Side-chain replacements in a nanobody against a Crp/Fnr family regulator

The target was a Crp/Fnr family transcriptional regulator from Gammaproteobacteria, possibly a single domain of it: MEMLNLNKGRKQSAELVKLFEQLDAPSRRSLLDYAQWLAERGGRRTDEAEPDAPTRPLDIPRPESESVIKAIKRLSATYPMIDRGKLFNQTSTLMTQHVMQGREAADIIDELEALFRAEFEKLEGAE

The starting binder was a 121-residue nanobody: QVQLQESGGGLEQPGGSLRLSCATSGVGYKIKLIGWYRQAPGKQRELVATFVGEDLPNYADFVEGRFTISRDNAKNTVYLQMNGLRPEDTAVYYCHAIAKRPGSRVLETYWGQGTQVTVSS

The two are predicted to dock like this:
């Protein structure tokens, strides 16, 4: 089992590098940003204590222009009371719509903002 | 401003079905999220099901596959098909929306007046 997993991981890494080298610069940036986001979510279970999250959203202004990845990071910081994995499937689906289906960043970011606000309102109602 | 009008509530037997409707109106507003919450007697309001954008549904765990959210864009209406009803589904069901005007970055939250669903023998 361990030997098979190591060989699969090395084959997947080689394939990822090959695909990455075929991308143009903007697509390389998007792939790296998304990969970083996934890795940070998987690495956040280390020995740090879970502090009490604020009960209210932070006041972080939306910039005039931003990438979808930056918006996800900003919204996660705006709503620290929301569990990190709670919206993973939904944010991943919206990112896929942006990257694979070419939906405009601004529309995706509007939907991300609505998604995070609705989850916050759900938590408020559950108090 | 967005207006939300619910309909389709009523009395039903356990195991029965109801379909709730939420008609939306609001000149110049774009709905970014729409769905259903419910409030049972003595309980706090809780999410039942939502759409983000056109086709990204989210369901509360207690739905357990019994309810389906859908929409008809030609009628500006969102539906909640409720099957396998149980007495614990008894509640006032509220339509909920988050919307914005084109060009604005400010999102606004809207609620309907609610429709009663009662499940009893």
């Amino acid at each position: 089992m361990e030997m098979l997993n190591l060989n699969k991981g090395r084959k997947q890494s080689a394939e990822l590098v090959k695909l990455f080298e075929q991308l143009d610069a903007p697509s390389r940036r998007s792939l790296l940003d998304y990969a970083q986001w996934l890795a940070e979510r998987g690495g956040r279970r280390t020995d740090e204590a879970e502090p009490d999250a604020p009960t209210r959203p932070l006041d972080i202004p939306r910039p005039e222009s931003e990438s979808v990845i930056k918006a996800i990071k900003r919204l996660s910081a705006t709503y620290p009371m929301i569990d990190r994995g709670k919206l993973f499937n939904q944010t991943s689906t919206l990112m896929t719509q942006h990257v694979m289906q070419g939906r405009e960043a601004a529309d995706i970011i509007d939907e991300l903002e609505a998604l995070f606000r609705a989850e916050f309102e759900k938590l408020e109602g559950a108090e | 401003q967005v207006q939300l009008q619910e309909s389709g509530g009523g009395l039903e037997q356990p195991g029965g079905s109801l379909r709730l409707s939420c008609a939306t109106s609001g000149v110049g507003y774009k709905i970014k999220l729409i769905g259903w919450y419910r409030q049972a007697p003595g309980k706090q309001r809780e999410l039942v099901a939502t759409f983000v954008g056109e086709d990204l549904p989210n369901y509360a765990d207690f739905v357990e596959g019994r309810f389906t959210i859908s929409r008809d864009n030609a009628k500006n209406t969102v539906y909640l098909q409720m099957n396998g009803l149980r007495p614990e589904d008894t509640a006032v069901y509220y339509c909920h929306a988050i919307a914005k005007r084109p060009g604005s970055r400010v999102l606004e939250t809207y609620w309907g007046q609610g429709t009663q669903v009662t499940v009893s023998s």

The site lay on the target's helices between Q90 and A126, together with loop residues R62 to E64 and E127. Residues are numbered sequentially along each chain, without an antibody numbering scheme. All structures and effects described here came from computational prediction, and none was measured. The starting nanobody could not be placed on the target with confidence. Each mutant was made from the best design so far and compared with it.

1. The binder's CDR3 received L107→F and T109→V, at positions with no established contacts. Binding was evaluated for the pair, which was predicted to hurt it. The mutant also lacked a reliable pose, so no contact explained the loss, and it was set aside.

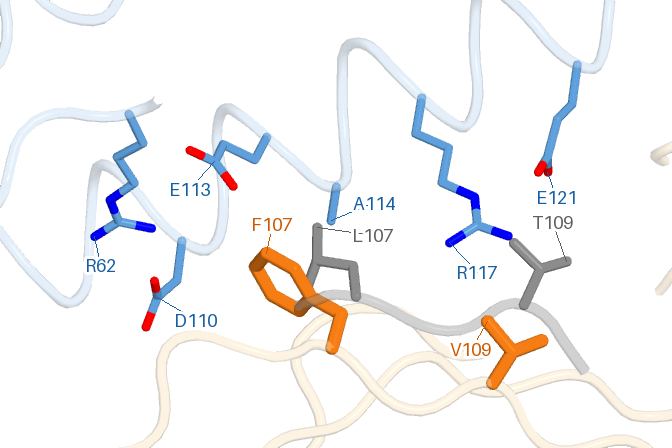
L107→F and T109→V are shown with target R62, D110, E113, A114, R117 and E121, old side chains in gray, new ones in orange and target residues in blue. Here and below, any dashes link polar atoms that lie close in one sampled model; the text follows the consensus of the predictions, so the two can differ.

2. I98→V shortened a CDR3 side chain whose partners were likewise unknown. With valine in place, the binder was predicted to underperform the starting design. Its position remained uncertain, leaving no structural explanation, and I98 stayed.

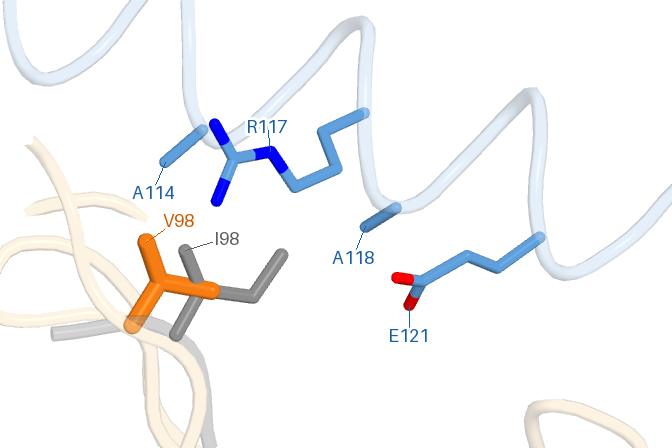
I98→V is shown with target A114, R117, A118 and E121.

3. G53→F put an aromatic ring in CDR2, where the glycine had no assignable contacts. The replacement made the binder's predicted binding worse. Again no dependable complex emerged to show why, and the glycine was retained.

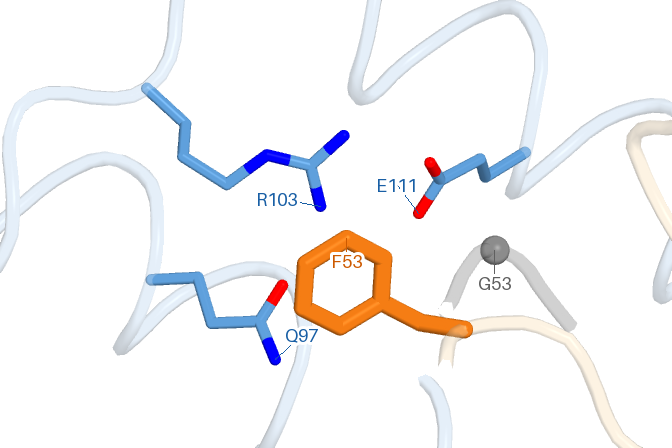
G53→F is shown with target Q97, R103 and E111.

4. L107→I and T109→E introduced a beta-branched side chain and an acid into CDR3 of the still unplaced binder. Together they were predicted to hurt binding. With no settled pose, neither could be singled out, and both were dropped.

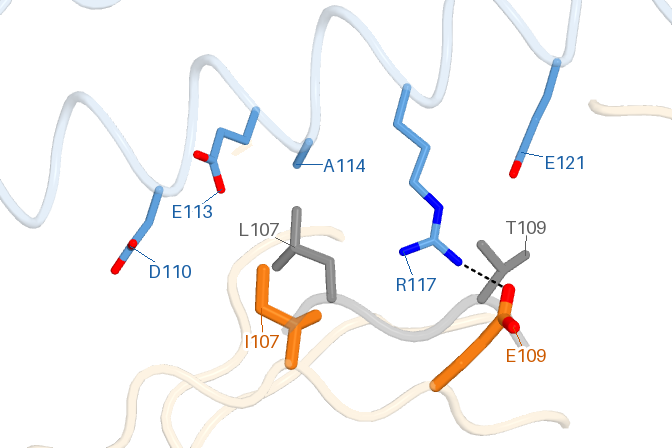
L107→I and T109→E are shown with target D110, E113, A114, R117 and E121.

5. V52→I added a methylene group in CDR2, where the valine had no known partner. With isoleucine in place, the binder was predicted to outperform the starting design by a wide margin. It now adopted a defined pose, with I52 resting against target E111 and L115. The extra carbon probably improved the nonpolar fit against L115 and the stem of the glutamate. This became the best design so far.

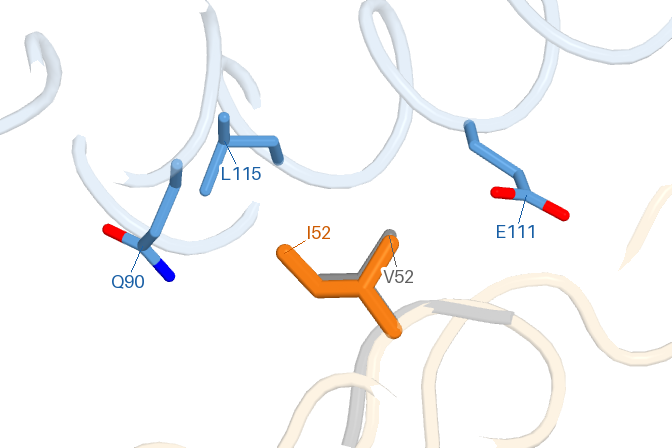
V52→I is shown with target Q90, E111 and L115.

6. D55→L in CDR2 was combined with I98→L in CDR3. D55 had only grazed target Q97, whereas I98 had lain across A114, R117 and A118. The pair made predicted binding worse. L55 still only grazed Q97, and L98 no longer reached A118. Elsewhere, binder L33 lost A118, and H96 and T109 lost their hydrogen bonds to target E121. Binder K32 gained a salt bridge to D107, Y37 a hydrogen bond to E121, and L47 contact with A118. The binder appeared to have shifted unfavorably, although neither replacement could be blamed alone. Both were discarded.

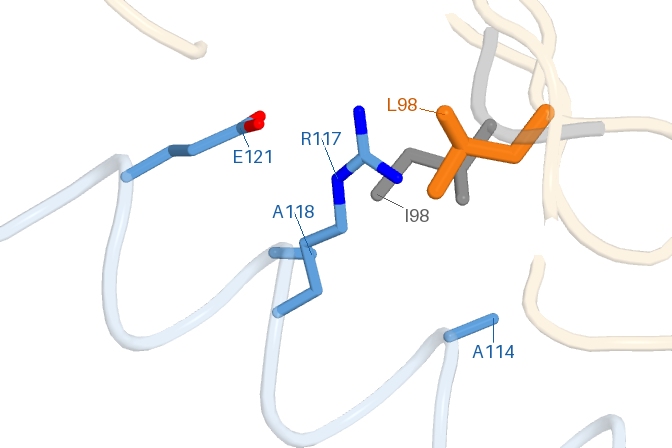
I98→L is shown with target A114, R117, A118 and E121.

7. K100→R exchanged one base for another in CDR3, where the lysine both leaned on target D110 and formed a salt bridge with it. Binding was evaluated for the arginine, which was predicted to hurt it. The salt bridge survived but the close packing did not, suggesting that shape mattered here as well as charge. K100 was kept.

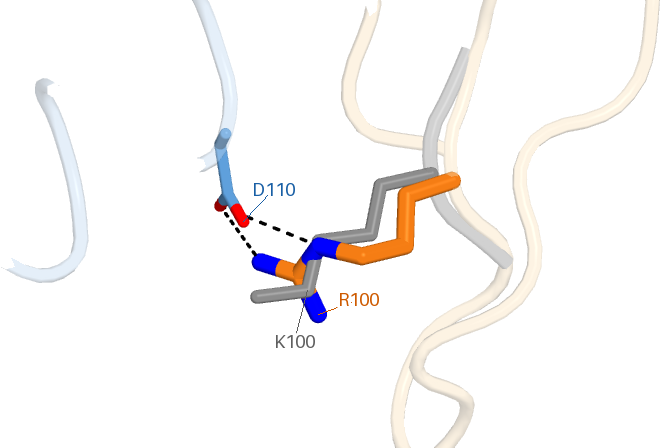
K100→R is shown with target D110.

8. K100→V put a short, neutral side chain in place of the same lysine, the partner of target D110. With valine in place, the binder was predicted to fall far below the best design so far. V100 scarcely reached D110, binder R105 lost its hydrogen bond to the backbone of R62, and binder L107 moved from A114 to R117. Arginine had given up only the packing, whereas valine also gave up the salt bridge, which plausibly explained the larger penalty. The lysine again stayed.

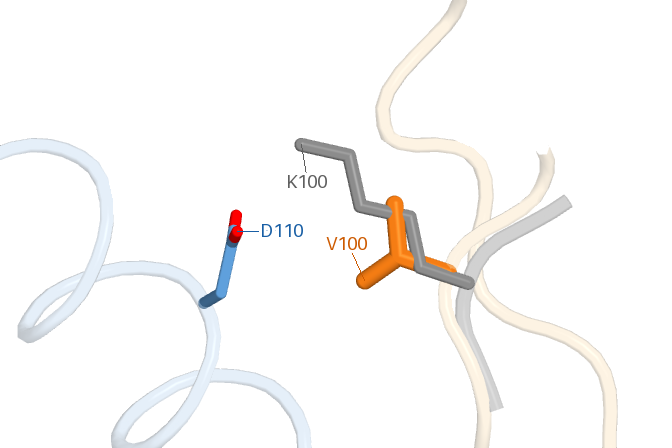
K100→V is shown with target D110.

9. G53→E and N58→S altered CDR2 residues that had made only glancing contact with target E111 and Q90, respectively. The pair made predicted binding much worse, and the binder could no longer be positioned reliably. A new acid beside E111 may have been repelled, or position 53 may have had little room for any side chain, as the earlier phenylalanine would also allow. The serine's share was unknown, and neither replacement was kept.

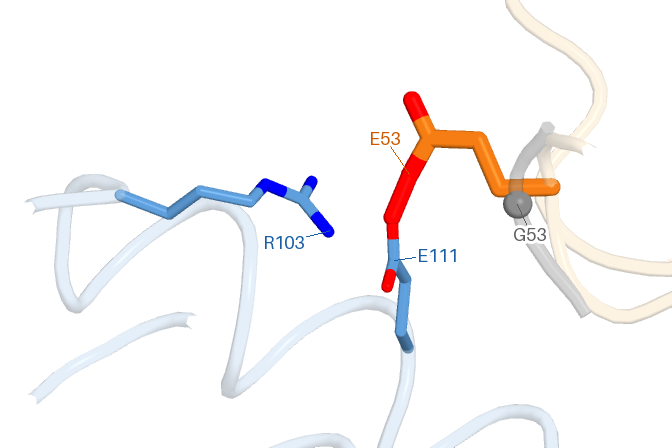
G53→E is shown with target R103 and E111.

10. H96→N and R105→W were made together in CDR3. H96 had hydrogen-bonded to target E121. R105 had hydrogen-bonded to the backbone of R62 and P63 while lying against R62, close to its like charge. The pair was predicted to hurt binding severely, and no trustworthy pose remained. Polar anchors in separate parts of the site had been changed at once, so either might have been responsible. The mutant was rejected.

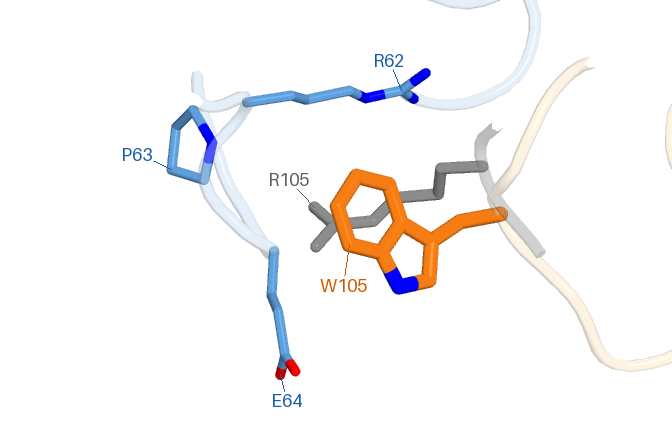
R105→W is shown with target R62, P63 and E64.

11. L56→P replaced a CDR2 leucine that had nestled against target T93 and L94. With proline in place, the binder was predicted to underperform the best design so far. P56 made no persistent contact, probably because its compact ring could not reach the patch that leucine had covered. L56 was retained.

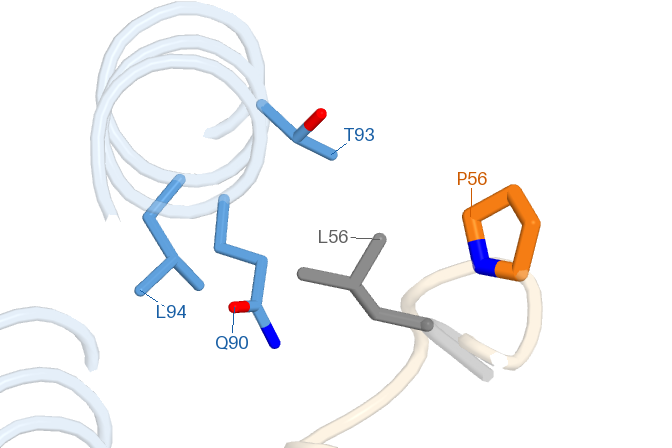
L56→P is shown with target Q90, T93 and L94.

12. K32→Y in CDR1 accompanied T109→N in CDR3. K32 had lain against target D110 in a salt bridge, and T109 had hydrogen-bonded to R117 and E121 while fitting closely against the latter. The pair made predicted binding much worse and left the pose undetermined. Tyrosine could not supply the charge, and asparagine may not have matched the threonine's geometry, but the effects could not be separated. Both were dropped.

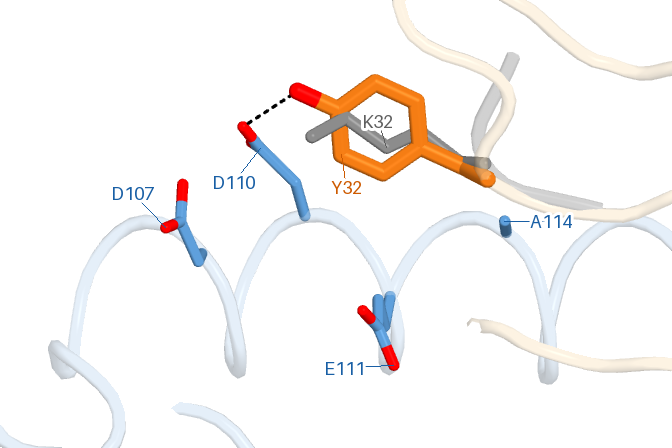
K32→Y is shown with target D107, D110, E111 and A114.

13. N58→G removed a CDR2 side chain that had merely brushed target Q90. Binding was evaluated for the glycine, which was predicted to hurt it. G58 had no lasting contact with the target. So faint a lost contact explained little, although glycine may also have loosened the backbone. The replacement was not carried forward.

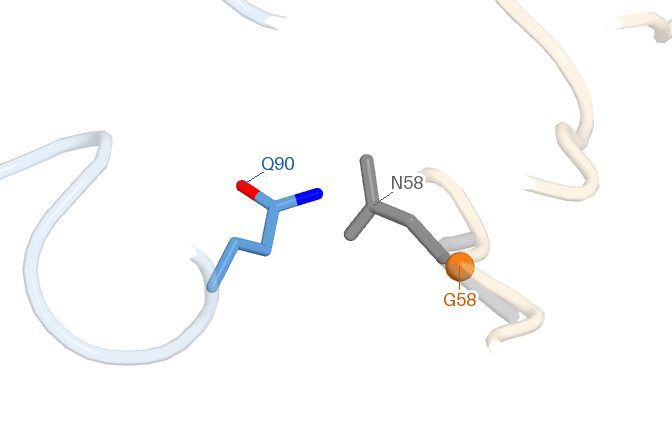
N58→G is shown with target Q90.

14. L107→F was now tried alone. The CDR3 leucine had sat against target E113 and A114, with its backbone hydrogen-bonded to R117. With phenylalanine in place, the binder was predicted to underperform the best design so far by a wide margin, and it lost its defined pose. The rigid ring probably fitted poorly against this stretch of helix, consistent with the earlier mutant that contained it. L107 stayed.

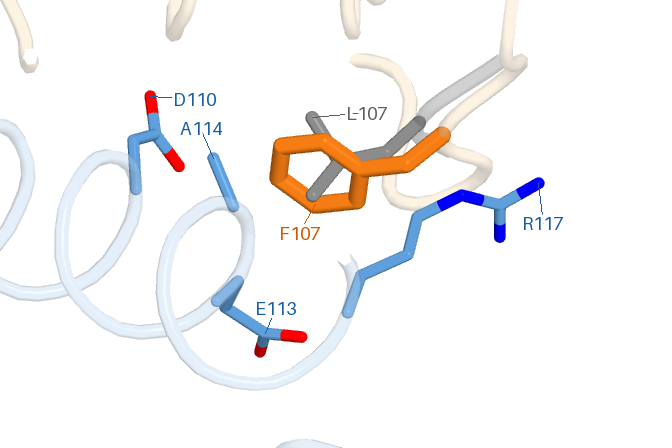
L107→F is shown with target D110, E113, A114 and R117.

15. N58→E in CDR2 was paired with R105→L in CDR3. N58 had lightly touched target Q90, and R105 had bonded to the backbone of R62 and P63 despite the nearby positive charge of R62. The pair made predicted binding better. E58 formed a hydrogen bond to Q90 and a salt bridge to K122, though it also approached the like charge of E119. L105 lay against R62 and E64 without the backbone bonds, and binder I52 lost contact with E111. The new polar contacts, relief of repulsion at R62, or both may have accounted for the gain. Both replacements entered the best design so far.

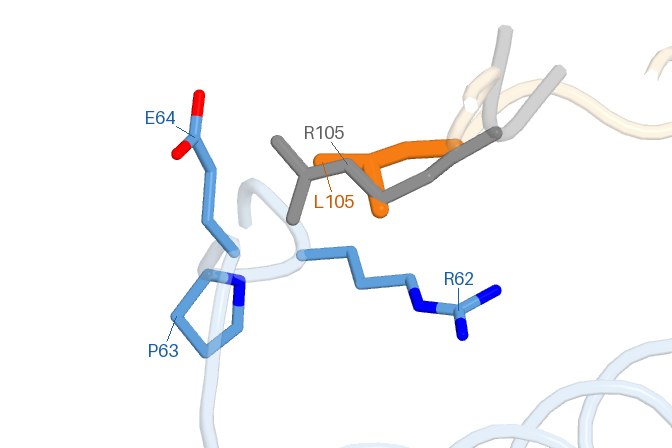
R105→L is shown with target R62, P63 and E64.

16. D55→Y replaced a CDR2 aspartate that by now had no regular contact with the target. Binding was evaluated for the tyrosine, which was predicted to help it. Y55 made no regular contact either. Binder E58 moved away from the like charge of E119, while binder K100 came near that of R62. These changes did not clearly explain the gain, which was probably indirect. Y55 was carried forward.

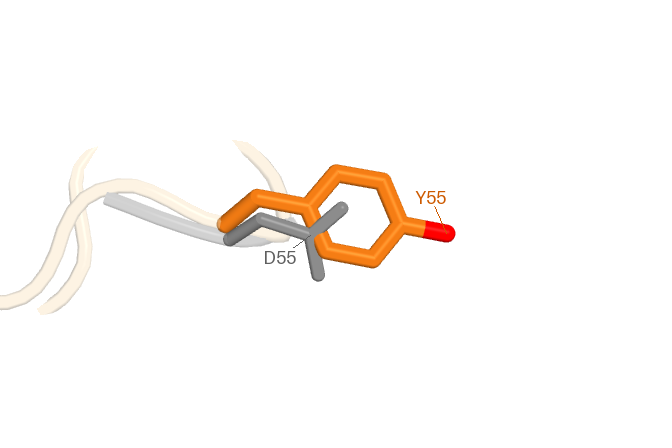
D55→Y is shown, with no target residue close enough to be drawn.

17. I52→S in CDR2 was combined with T109→Y in CDR3. I52 had rested on target L115, and T109 had hydrogen-bonded to R117 and E121 from close beside the glutamate. With both in place, the binder was predicted to fall far short of the best design so far, and no credible pose was found. Serine, like the original valine, may have been too small to cover L115, while tyrosine may have crowded R117 and E121. Neither effect was isolated, and the mutant was discarded.

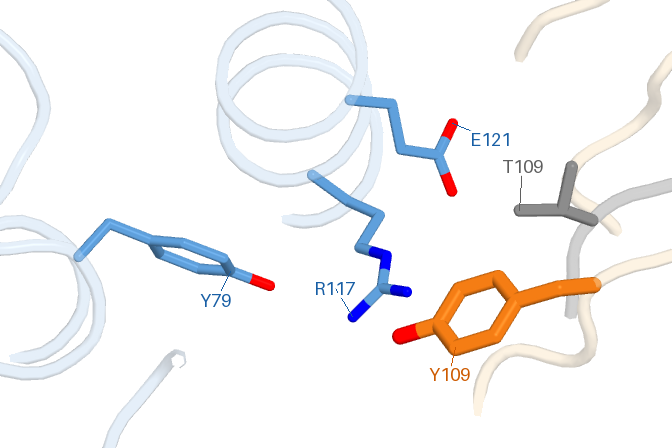
T109→Y is shown with target Y79, R117 and E121.

18. E58→N restored the original CDR2 residue at a position where the glutamate now only skimmed target Q90. The reversion made predicted binding worse, even though N58 lay more closely against Q90. The contacts did not explain this, although a longer-range attraction between glutamate and target K122 was possible. The comparison showed that E58 itself contributed in this background, and it was kept.

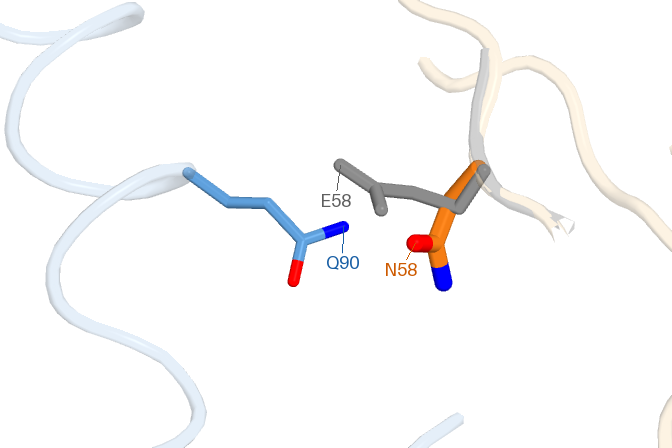
E58→N is shown with target Q90.

The best design overall was mutant 16, carrying V52→I, D55→Y, N58→E and R105→L. It was predicted to bind far better than the starting nanobody, with moderate confidence in the modelled interface.

Its sequence was: QVQLQESGGGLEQPGGSLRLSCATSGVGYKIKLIGWYRQAPGKQRELVATFIGEYLPEYADFVEGRFTISRDNAKNTVYLQMNGLRPEDTAVYYCHAIAKRPGSLVLETYWGQGTQVTVSS

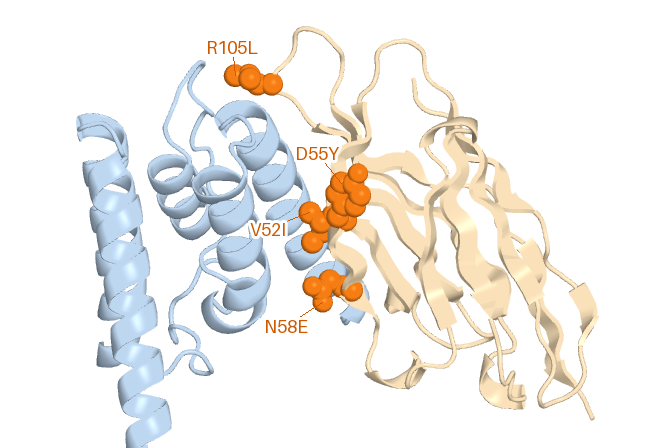
The whole final complex is shown with the target in pale blue, the binder in pale orange and the side chains that differ from the start as orange spheres.

The predictions favored a binder that laid closely fitting aliphatic side chains along the target's helices. The clearest case was I52 against target L115, where one added carbon brought a large predicted gain. Binder L56 covered Q90, T93 and L94, L33 and I98 shared A114 and A118, and L107 met E113 and A114 while its backbone bonded to R117. Framework L47 and Q44 extended the interface to target K122, A126 and E127, but were never varied.

Around this nonpolar surface, the predictions favored lysines at binder positions 32 and 100, facing target D110, and hydrogen-bonding side chains at H96 and T109, facing E121 and, for the threonine, R117. Of these, only K100 was varied alone, and it was preferred to both arginine and valine. Glutamate at 58 and tyrosine at 55 were favored without firm final contacts to explain them. Leucine at 105 was accommodated beside R62 and E64, though its own contribution was never isolated.

The replacements to avoid, on these predictions, were smaller side chains at 52, 56, 98 and 100, glycine at 58, and phenylalanine at 53 or 107. Every mutant that altered T109 also fared worse, although each carried a second replacement.